The starting design is an antibody Fv modelled against a PAS domain-containing protein from Tistlia consotensis USBA 355. Structures and outcomes here are all computed, and none rests on a binding measurement.

Target: MPDRRPPPLPSQRQNDPASAAPALHQEFADPRLPSLFDHWQAIRGTRIAPLGRDLELAAIPRLLPIIDLIEVLRAPLRFRHRLFGSELVARNGRDVTGLEIDAALHGDAATEIRATLATIVEQVRPYRRLARQDWANRPWLSVEAIELPLVDETGAVVQILRGVTYGIVQPPLEQRLSFEPLLPPERPVRA

Starting design: VH: EVKLVESGGGLVKPGGSLKLSCAASGFTFSDALMSWVRQTPEKRLEWVATIIPSGSKSYSLDSVKGRFTFFRDNARNTLYLQMSSLRSEDTAMYFCSRWNYRIGLEYWGQGTLVTVSS VL: DVLMTQTPLSLPVGLGDQASISCRSSQSLQFIPNLNFLEWYLQKPGQSPKLLIYKASNRASGVPDRFSGSGSGTDFTLKISRVEAEDLGVYYCFQSYEEPLTFGGGTKLEIK

The predicted pose of the binder on its target:
Amino acid sequence: MPDRRPPPLPSQRQNDPASAAPALHQEFADPRLPSLFDHWQAIRGTRIAPLGRDLELAAIPRLLPIIDLIEVLRAPLRFRHRLFGSELVARNGRDVTGLEIDAALHGDAATEIRATLATIVEQVRPYRRLARQDWANRPWLSVEAIELPLVDETGAVVQILRGVTYGIVQPPLEQRLSFEPLLPPERPVRA
Amino acid sequence: EVKLVESGGGLVKPGGSLKLSCAASGFTFSDALMSWVRQTPEKRLEWVATIIPSGSKSYSLDSVKGRFTFFRDNARNTLYLQMSSLRSEDTAMYFCSRWNYRIGLEYWGQGTLVTVSS
Amino acid sequence: DVLMTQTPLSLPVGLGDQASISCRSSQSLQFIPNLNFLEWYLQKPGQSPKLLIYKASNRASGVPDRFSGSGSGTDFTLKISRVEAEDLGVYYCFQSYEEPLTFGGGTKLEIK
């Protein structure tokens, strides 16, 4: 049966693994985000998430400028920029490759950013982020991102592949952040 | 079968040096987050250091920074601890341990005893 | 540094008894709701420590279901519903929330 489900707006789809793929471009302001999501879905196949070693950035050179690849460090849980794309460098005014996400780098926003990344680590699910840049003193500018887990052979999240774009699309009034899963929950692969 | 075997412990005077080794087998060592944990004569457990898979960074107790050097040889599947300027409070059984990222310190060696006394 | 305080230091039990061990941290170990970086280890005489419980309440593979962990934030409890001879040894709590990573002082579970 072909999957005809639109993205989560009207759909009541159950157990359909292809539910997000055909309609994702309609949900995002920048078409590079659904392209990156499609690539992530292709390399994961039937797994909950792709293996980190299966990611080949050379296969998606057009997307590299918006990629922020996060390394997940453990014991304690921390997050470090492994690769920070050229468009992101231009927008931020600095290259943060190799730096950890903490209060020194992100000020008061660090707690929220780390909490959302930890949610991805625990749930092993891809997310869409839509956030105001109030903490960066740019309230007119928003971030729209997809945040896609990559796992090791044990199913533990080892990297988070982020595609990050900037625009004027805002989360709903009264919210600084919209952080919603892109796929329905799947069975845990942990222990 | 995961196996970790520590060696290089012994008796040394304060101010002395020792090099500990941990031979690993049964897993892809170059992918593993590894730690040193020590147990004092009073049976207190103390985390000493964690060394990331590449070996390019380590995190350790402040009390051992500048005295202990942590490194790994991924080609030889071996974790190392070079100790210098040893103190009586460094007396302990030294374990190497492998992390499971979802769980914790899942695998431990048998330990190697370091005794620092005058 | 995160101080980990275990009570009691020694816990004599009869076989078949219930045992309860407390661990308190000087700071919250909760990273997000339902994620607490608190682990429990058992060290039997002459052996290396063995992981029992991770993320406060999850049993490691092969750990019997008579072991249960609970708590969040700063207060954590390990319970053994029916103590068996193989459960005797020293129990340690451990936090991996913040450097330096720290263990509790240990609780010796021993025969009454």

HC and LC mark the binder's heavy and light chains, each numbered sequentially. Residues without either label belong to the target.

The Fv straddles the target loop running from R74 to L77. HC L33 and HC Y101 lie against R74, HC W99 and LC L101 against A75, and LC F37 against L77. To one side, CDR-L1 covers the helix from R114 to E122, where LC K55 of CDR-L2 adds a salt bridge. CDR-H2 faces the strand bearing R78 and R80, and CDR-H3 reaches the loop around T154. Each mutant is built on and compared with the reference, the best design so far.

The first mutation is LC Y97F, at a CDR-L3 residue that only grazes P76. Carrying it, the binder is predicted to bind far worse than the reference. The mutant cannot be placed reliably on the target, and so faint an original contact does not explain why removing a hydroxyl costs this much.

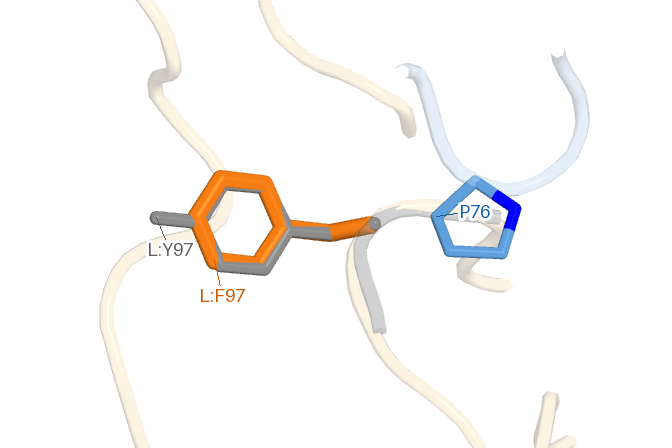
LC Y97F beside P76, with the old side chain in gray, the new one in orange and the target in blue. Throughout, dashed lines are the polar contacts of just the one model drawn; a bond that most other predictions lack is treated as absent in the text.

LC L101V shortens the CDR-L3 leucine that rests on A75. Computationally, this binder compares very unfavorably with the reference. No dependable binding mode emerges. Valine may lack the reach to meet alanine's small methyl group.

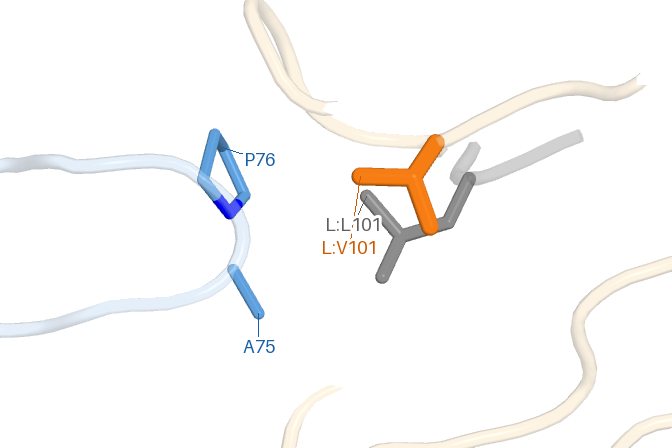
LC L101V with A75 and P76.

LC L101K puts a long, charged side chain at the same contact with A75. It is likely a large setback, and its placement is again uncertain. Lysine has the length but may bring charge into a nonpolar spot. Both results suggest that leucine's combination of size and hydrophobicity matters.

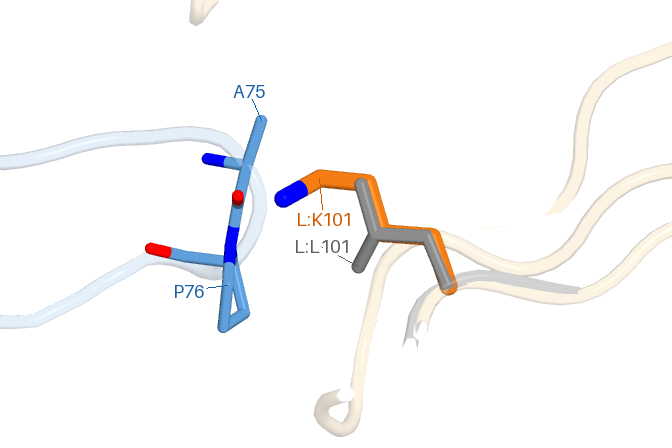
LC L101K near A75 and P76, overlaid on the reference pose.

HC R102N is paired with LC I32L. The CDR-H3 arginine hydrogen-bonds to the T154 backbone and leans on A156, while the CDR-L1 isoleucine covers A115 and A118. The mutant's affinity is estimated to be far lower than the reference's. With no trustworthy complex, the loss could reflect asparagine's shorter reach, leucine's different branching, or both.

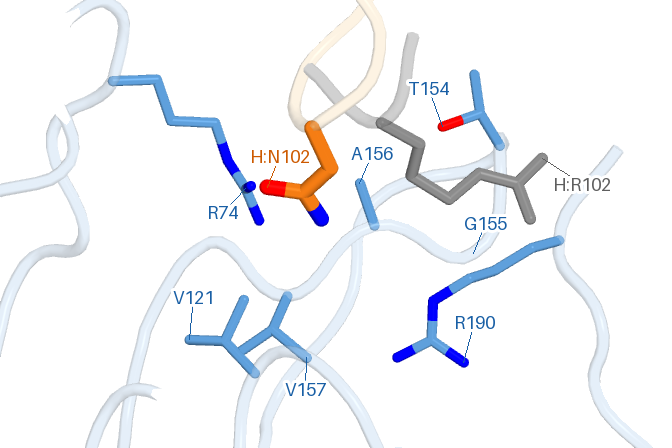
HC R102N near R74, T154 and A156, overlaid on the reference pose.

LC Y97M swaps the ring at the edge of P76 for a flexible chain. With it, the binder is expected to bind far worse than the reference. The model settles on no clear pose, and the contacts again offer no explanation.

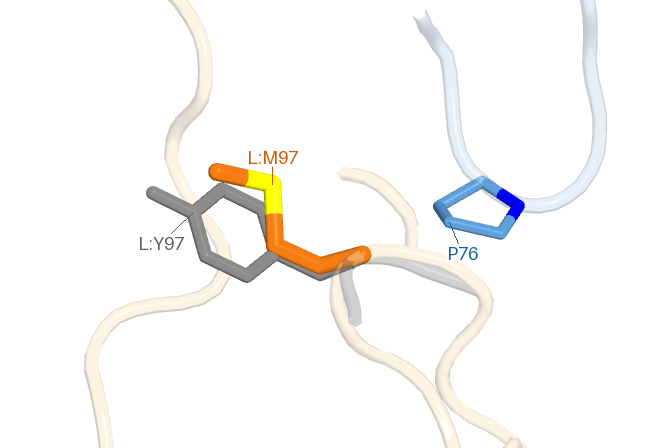
LC Y97M near P76, overlaid on the reference pose.

HC S56G, at a CDR-H2 position with no lasting target contact, is combined with HC R102N, which replaces the arginine touching T154 and A156. In the computation, the pair fares much worse than the reference and docks unreliably. HC R102N is the shared suspect, though it is never tested alone and glycine could also loosen CDR-H2.

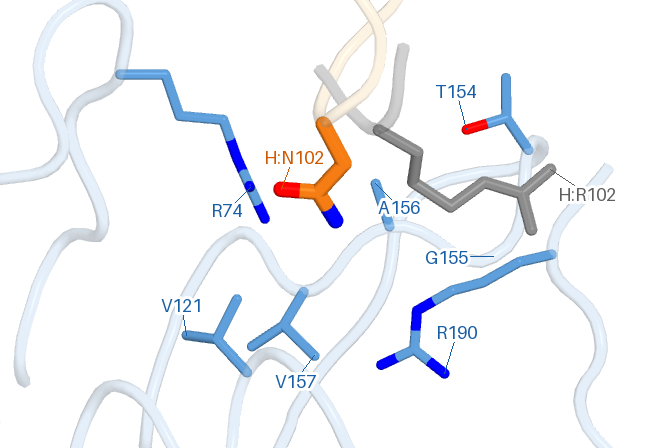
HC R102N with R74, T154 and A156, laid onto the reference pose.

LC E98I and LC E99D alter neighbors in CDR-L3. The first glutamate brushes P76, and the second sits against P76 and forms a salt bridge with R78. Together they are likely a major setback, leaving the binding mode unresolved. Aspartate keeps the charge but may fall short of those partners, while isoleucine removes a charge and could reshape the loop. Their effects cannot be separated.

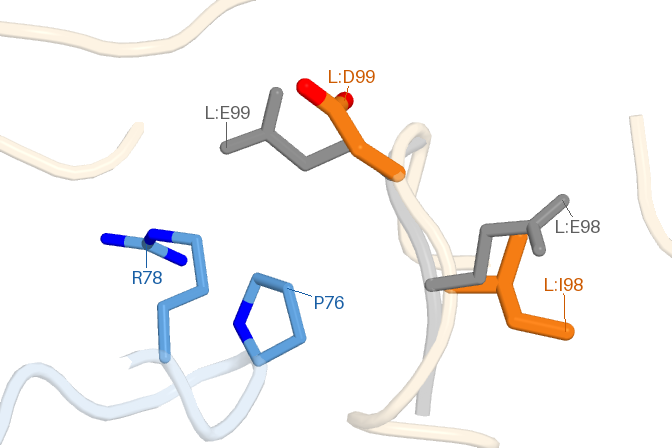
LC E98I and LC E99D near P76 and R78, overlaid on the reference pose.

HC R102D, made alone, reverses the charge of the residue contacting T154 and A156. Estimated affinity is far below that of the reference, and no credible pose is found. Like asparagine, aspartate is short, so arginine's ability to donate a hydrogen bond to a distant backbone plausibly matters.

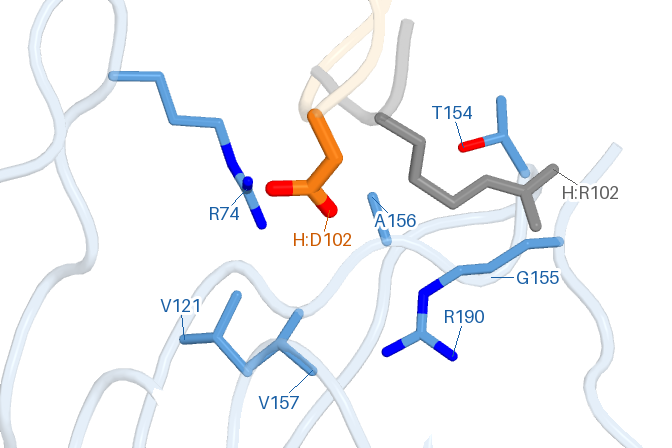
HC R102D near R74, T154 and A156, overlaid on the reference pose.

HC I52V trims a CDR-H2 residue that has no consistent contact with the target. Carrying it, the binder is predicted to bind much like the reference. Valine makes no lasting contact either, so the missing carbon probably matters little. The mutation is not kept.

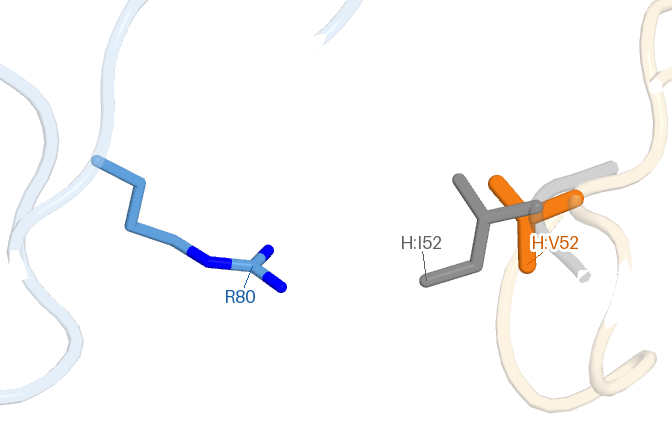
HC I52V with R80.

LC S96H enlarges a CDR-L3 residue that skims A75, P76 and L77. Computationally, this binder compares favorably with the reference, and it becomes the new reference. Histidine touches the same residues just as lightly, and HC R102 loses its contact with A156, so the contacts do not account for the gain. The ring may fill spare room or steady CDR-L3.

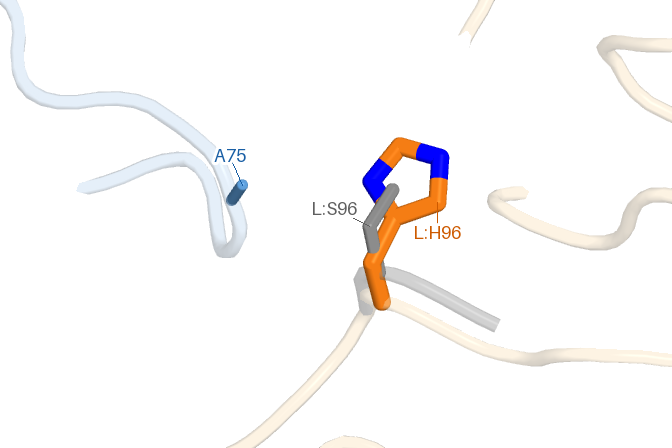
LC S96H beside A75.

LC H96Y places a larger ring at that light contact with A75, P76 and L77. It is likely a setback. Tyrosine presses more firmly on A75, but HC D31 now sits near the like-charged E153. Perhaps serine is smaller than ideal, while tyrosine is bulky enough to shift the Fv.

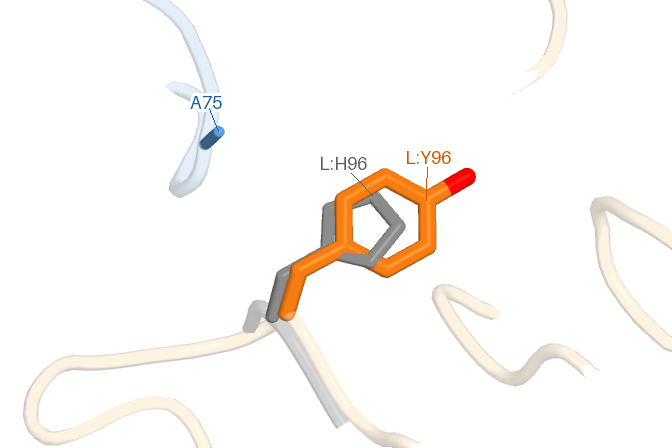
LC H96Y beside A75.

LC Y97F returns, now next to LC H96, with the tyrosine still only grazing P76. This mutant's affinity is estimated to be close to the reference's, and it is not kept. Phenylalanine grazes P76 in the same way. Since this mutation was so costly beside LC S96, the hydroxyl is probably not essential in itself, and histidine may make the loop more tolerant.

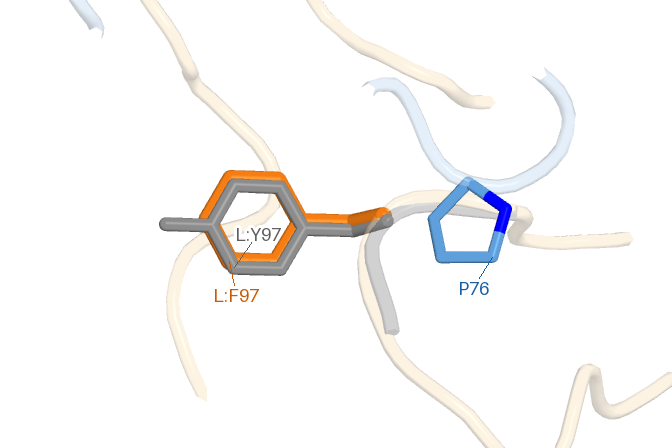
LC Y97F with P76.

LC F31Y and LC L35F both enlarge CDR-L1 residues. In the reference, the phenylalanine nestles among L77, F79, R114 and A118, and the leucine lies against E122. Carrying both mutations, the binder is predicted to bind far worse than the reference, with no reliable placement. A hydroxyl in a largely nonpolar patch or a ring crowding the helix could be responsible.

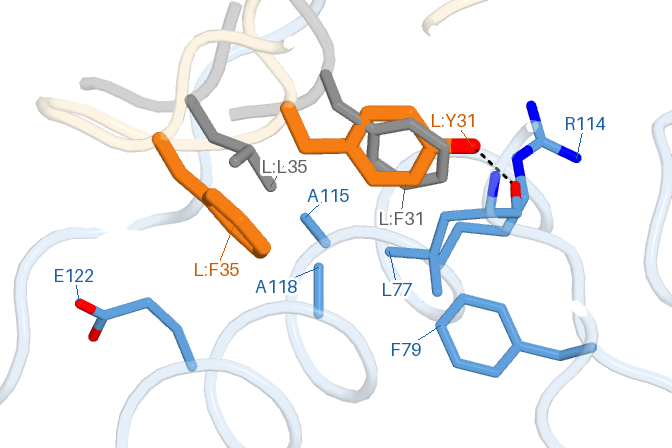
LC F31Y and LC L35F with L77, F79, R114, A115, A118 and E122.

HC K57E and HC Y101V come together. The CDR-H2 lysine sits near the like-charged R80, and the CDR-H3 tyrosine lies against R74 and A156. Computationally, the mutant comes out ahead of the reference and replaces it. HC E57 forms a salt bridge with R80, and HC V101 keeps the R74 contact while HC R102 takes over A156. LC E99 loses its salt bridge with R78. Turning repulsion into attraction is an appealing explanation, but neither mutation is isolated, and the smaller valine may also help CDR-H3 settle.

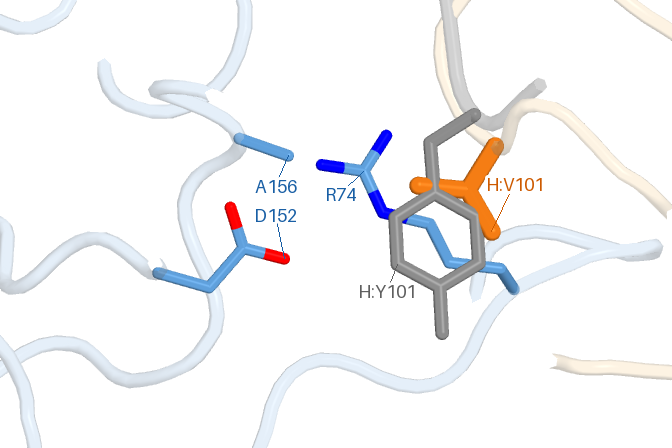
HC Y101V with R74, D152 and A156.

LC F31S removes the ring lodged among L77, F79, R114 and A118. It is likely a setback, so the reference stands. Serine retains only a glancing contact with A118, presumably leaving the patch between loop and helix unfilled.

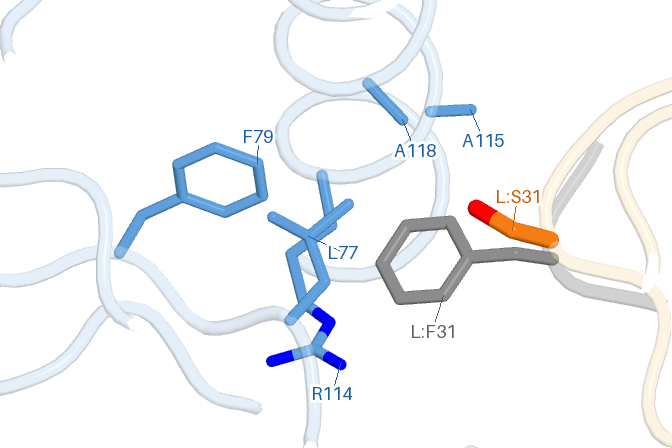
LC F31S with L77, F79, R114, A115 and A118.

The best design overall carries LC S96H, HC K57E and HC Y101V. It is predicted to bind far better than the starting design, and its interface is modelled with confidence.

Final design: VH: EVKLVESGGGLVKPGGSLKLSCAASGFTFSDALMSWVRQTPEKRLEWVATIIPSGSESYSLDSVKGRFTFFRDNARNTLYLQMSSLRSEDTAMYFCSRWNVRIGLEYWGQGTLVTVSS VL: DVLMTQTPLSLPVGLGDQASISCRSSQSLQFIPNLNFLEWYLQKPGQSPKLLIYKASNRASGVPDRFSGSGSGTDFTLKISRVEAEDLGVYYCFQHYEEPLTFGGGTKLEIK

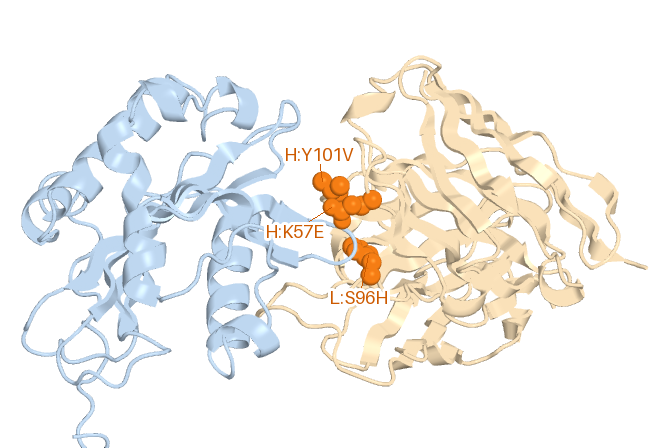
The final complex, with the target in pale blue, the binder in pale orange and side chains that differ from the start as orange spheres.

For this target, the predictions favor close nonpolar cover of the loop from R74 to L77 and the adjoining helix. That means leucine at LC 101 against A75 and phenylalanine at LC 31 against L77, F79, R114 and A118. LC I32, LC L35, LC F37, HC L33 and HC W99 complete this surface, though none is tested alone. Histidine is the preferred size of those tried at LC 96, and beside it either tyrosine or phenylalanine serves at LC 97.

Around that core, the predictions favor arginine at HC 102 reaching the T154 backbone, and glutamate at HC 57 facing R80 together with valine at HC 101 against R74. LC K55 remains paired with E122, whereas the salt bridge to R78 appears dispensable. They argue against short side chains at HC 102, valine or lysine at LC 101, serine at LC 31, tyrosine at LC 96, enlarging LC 31 and LC 35 together, and the LC E98I and LC E99D pair.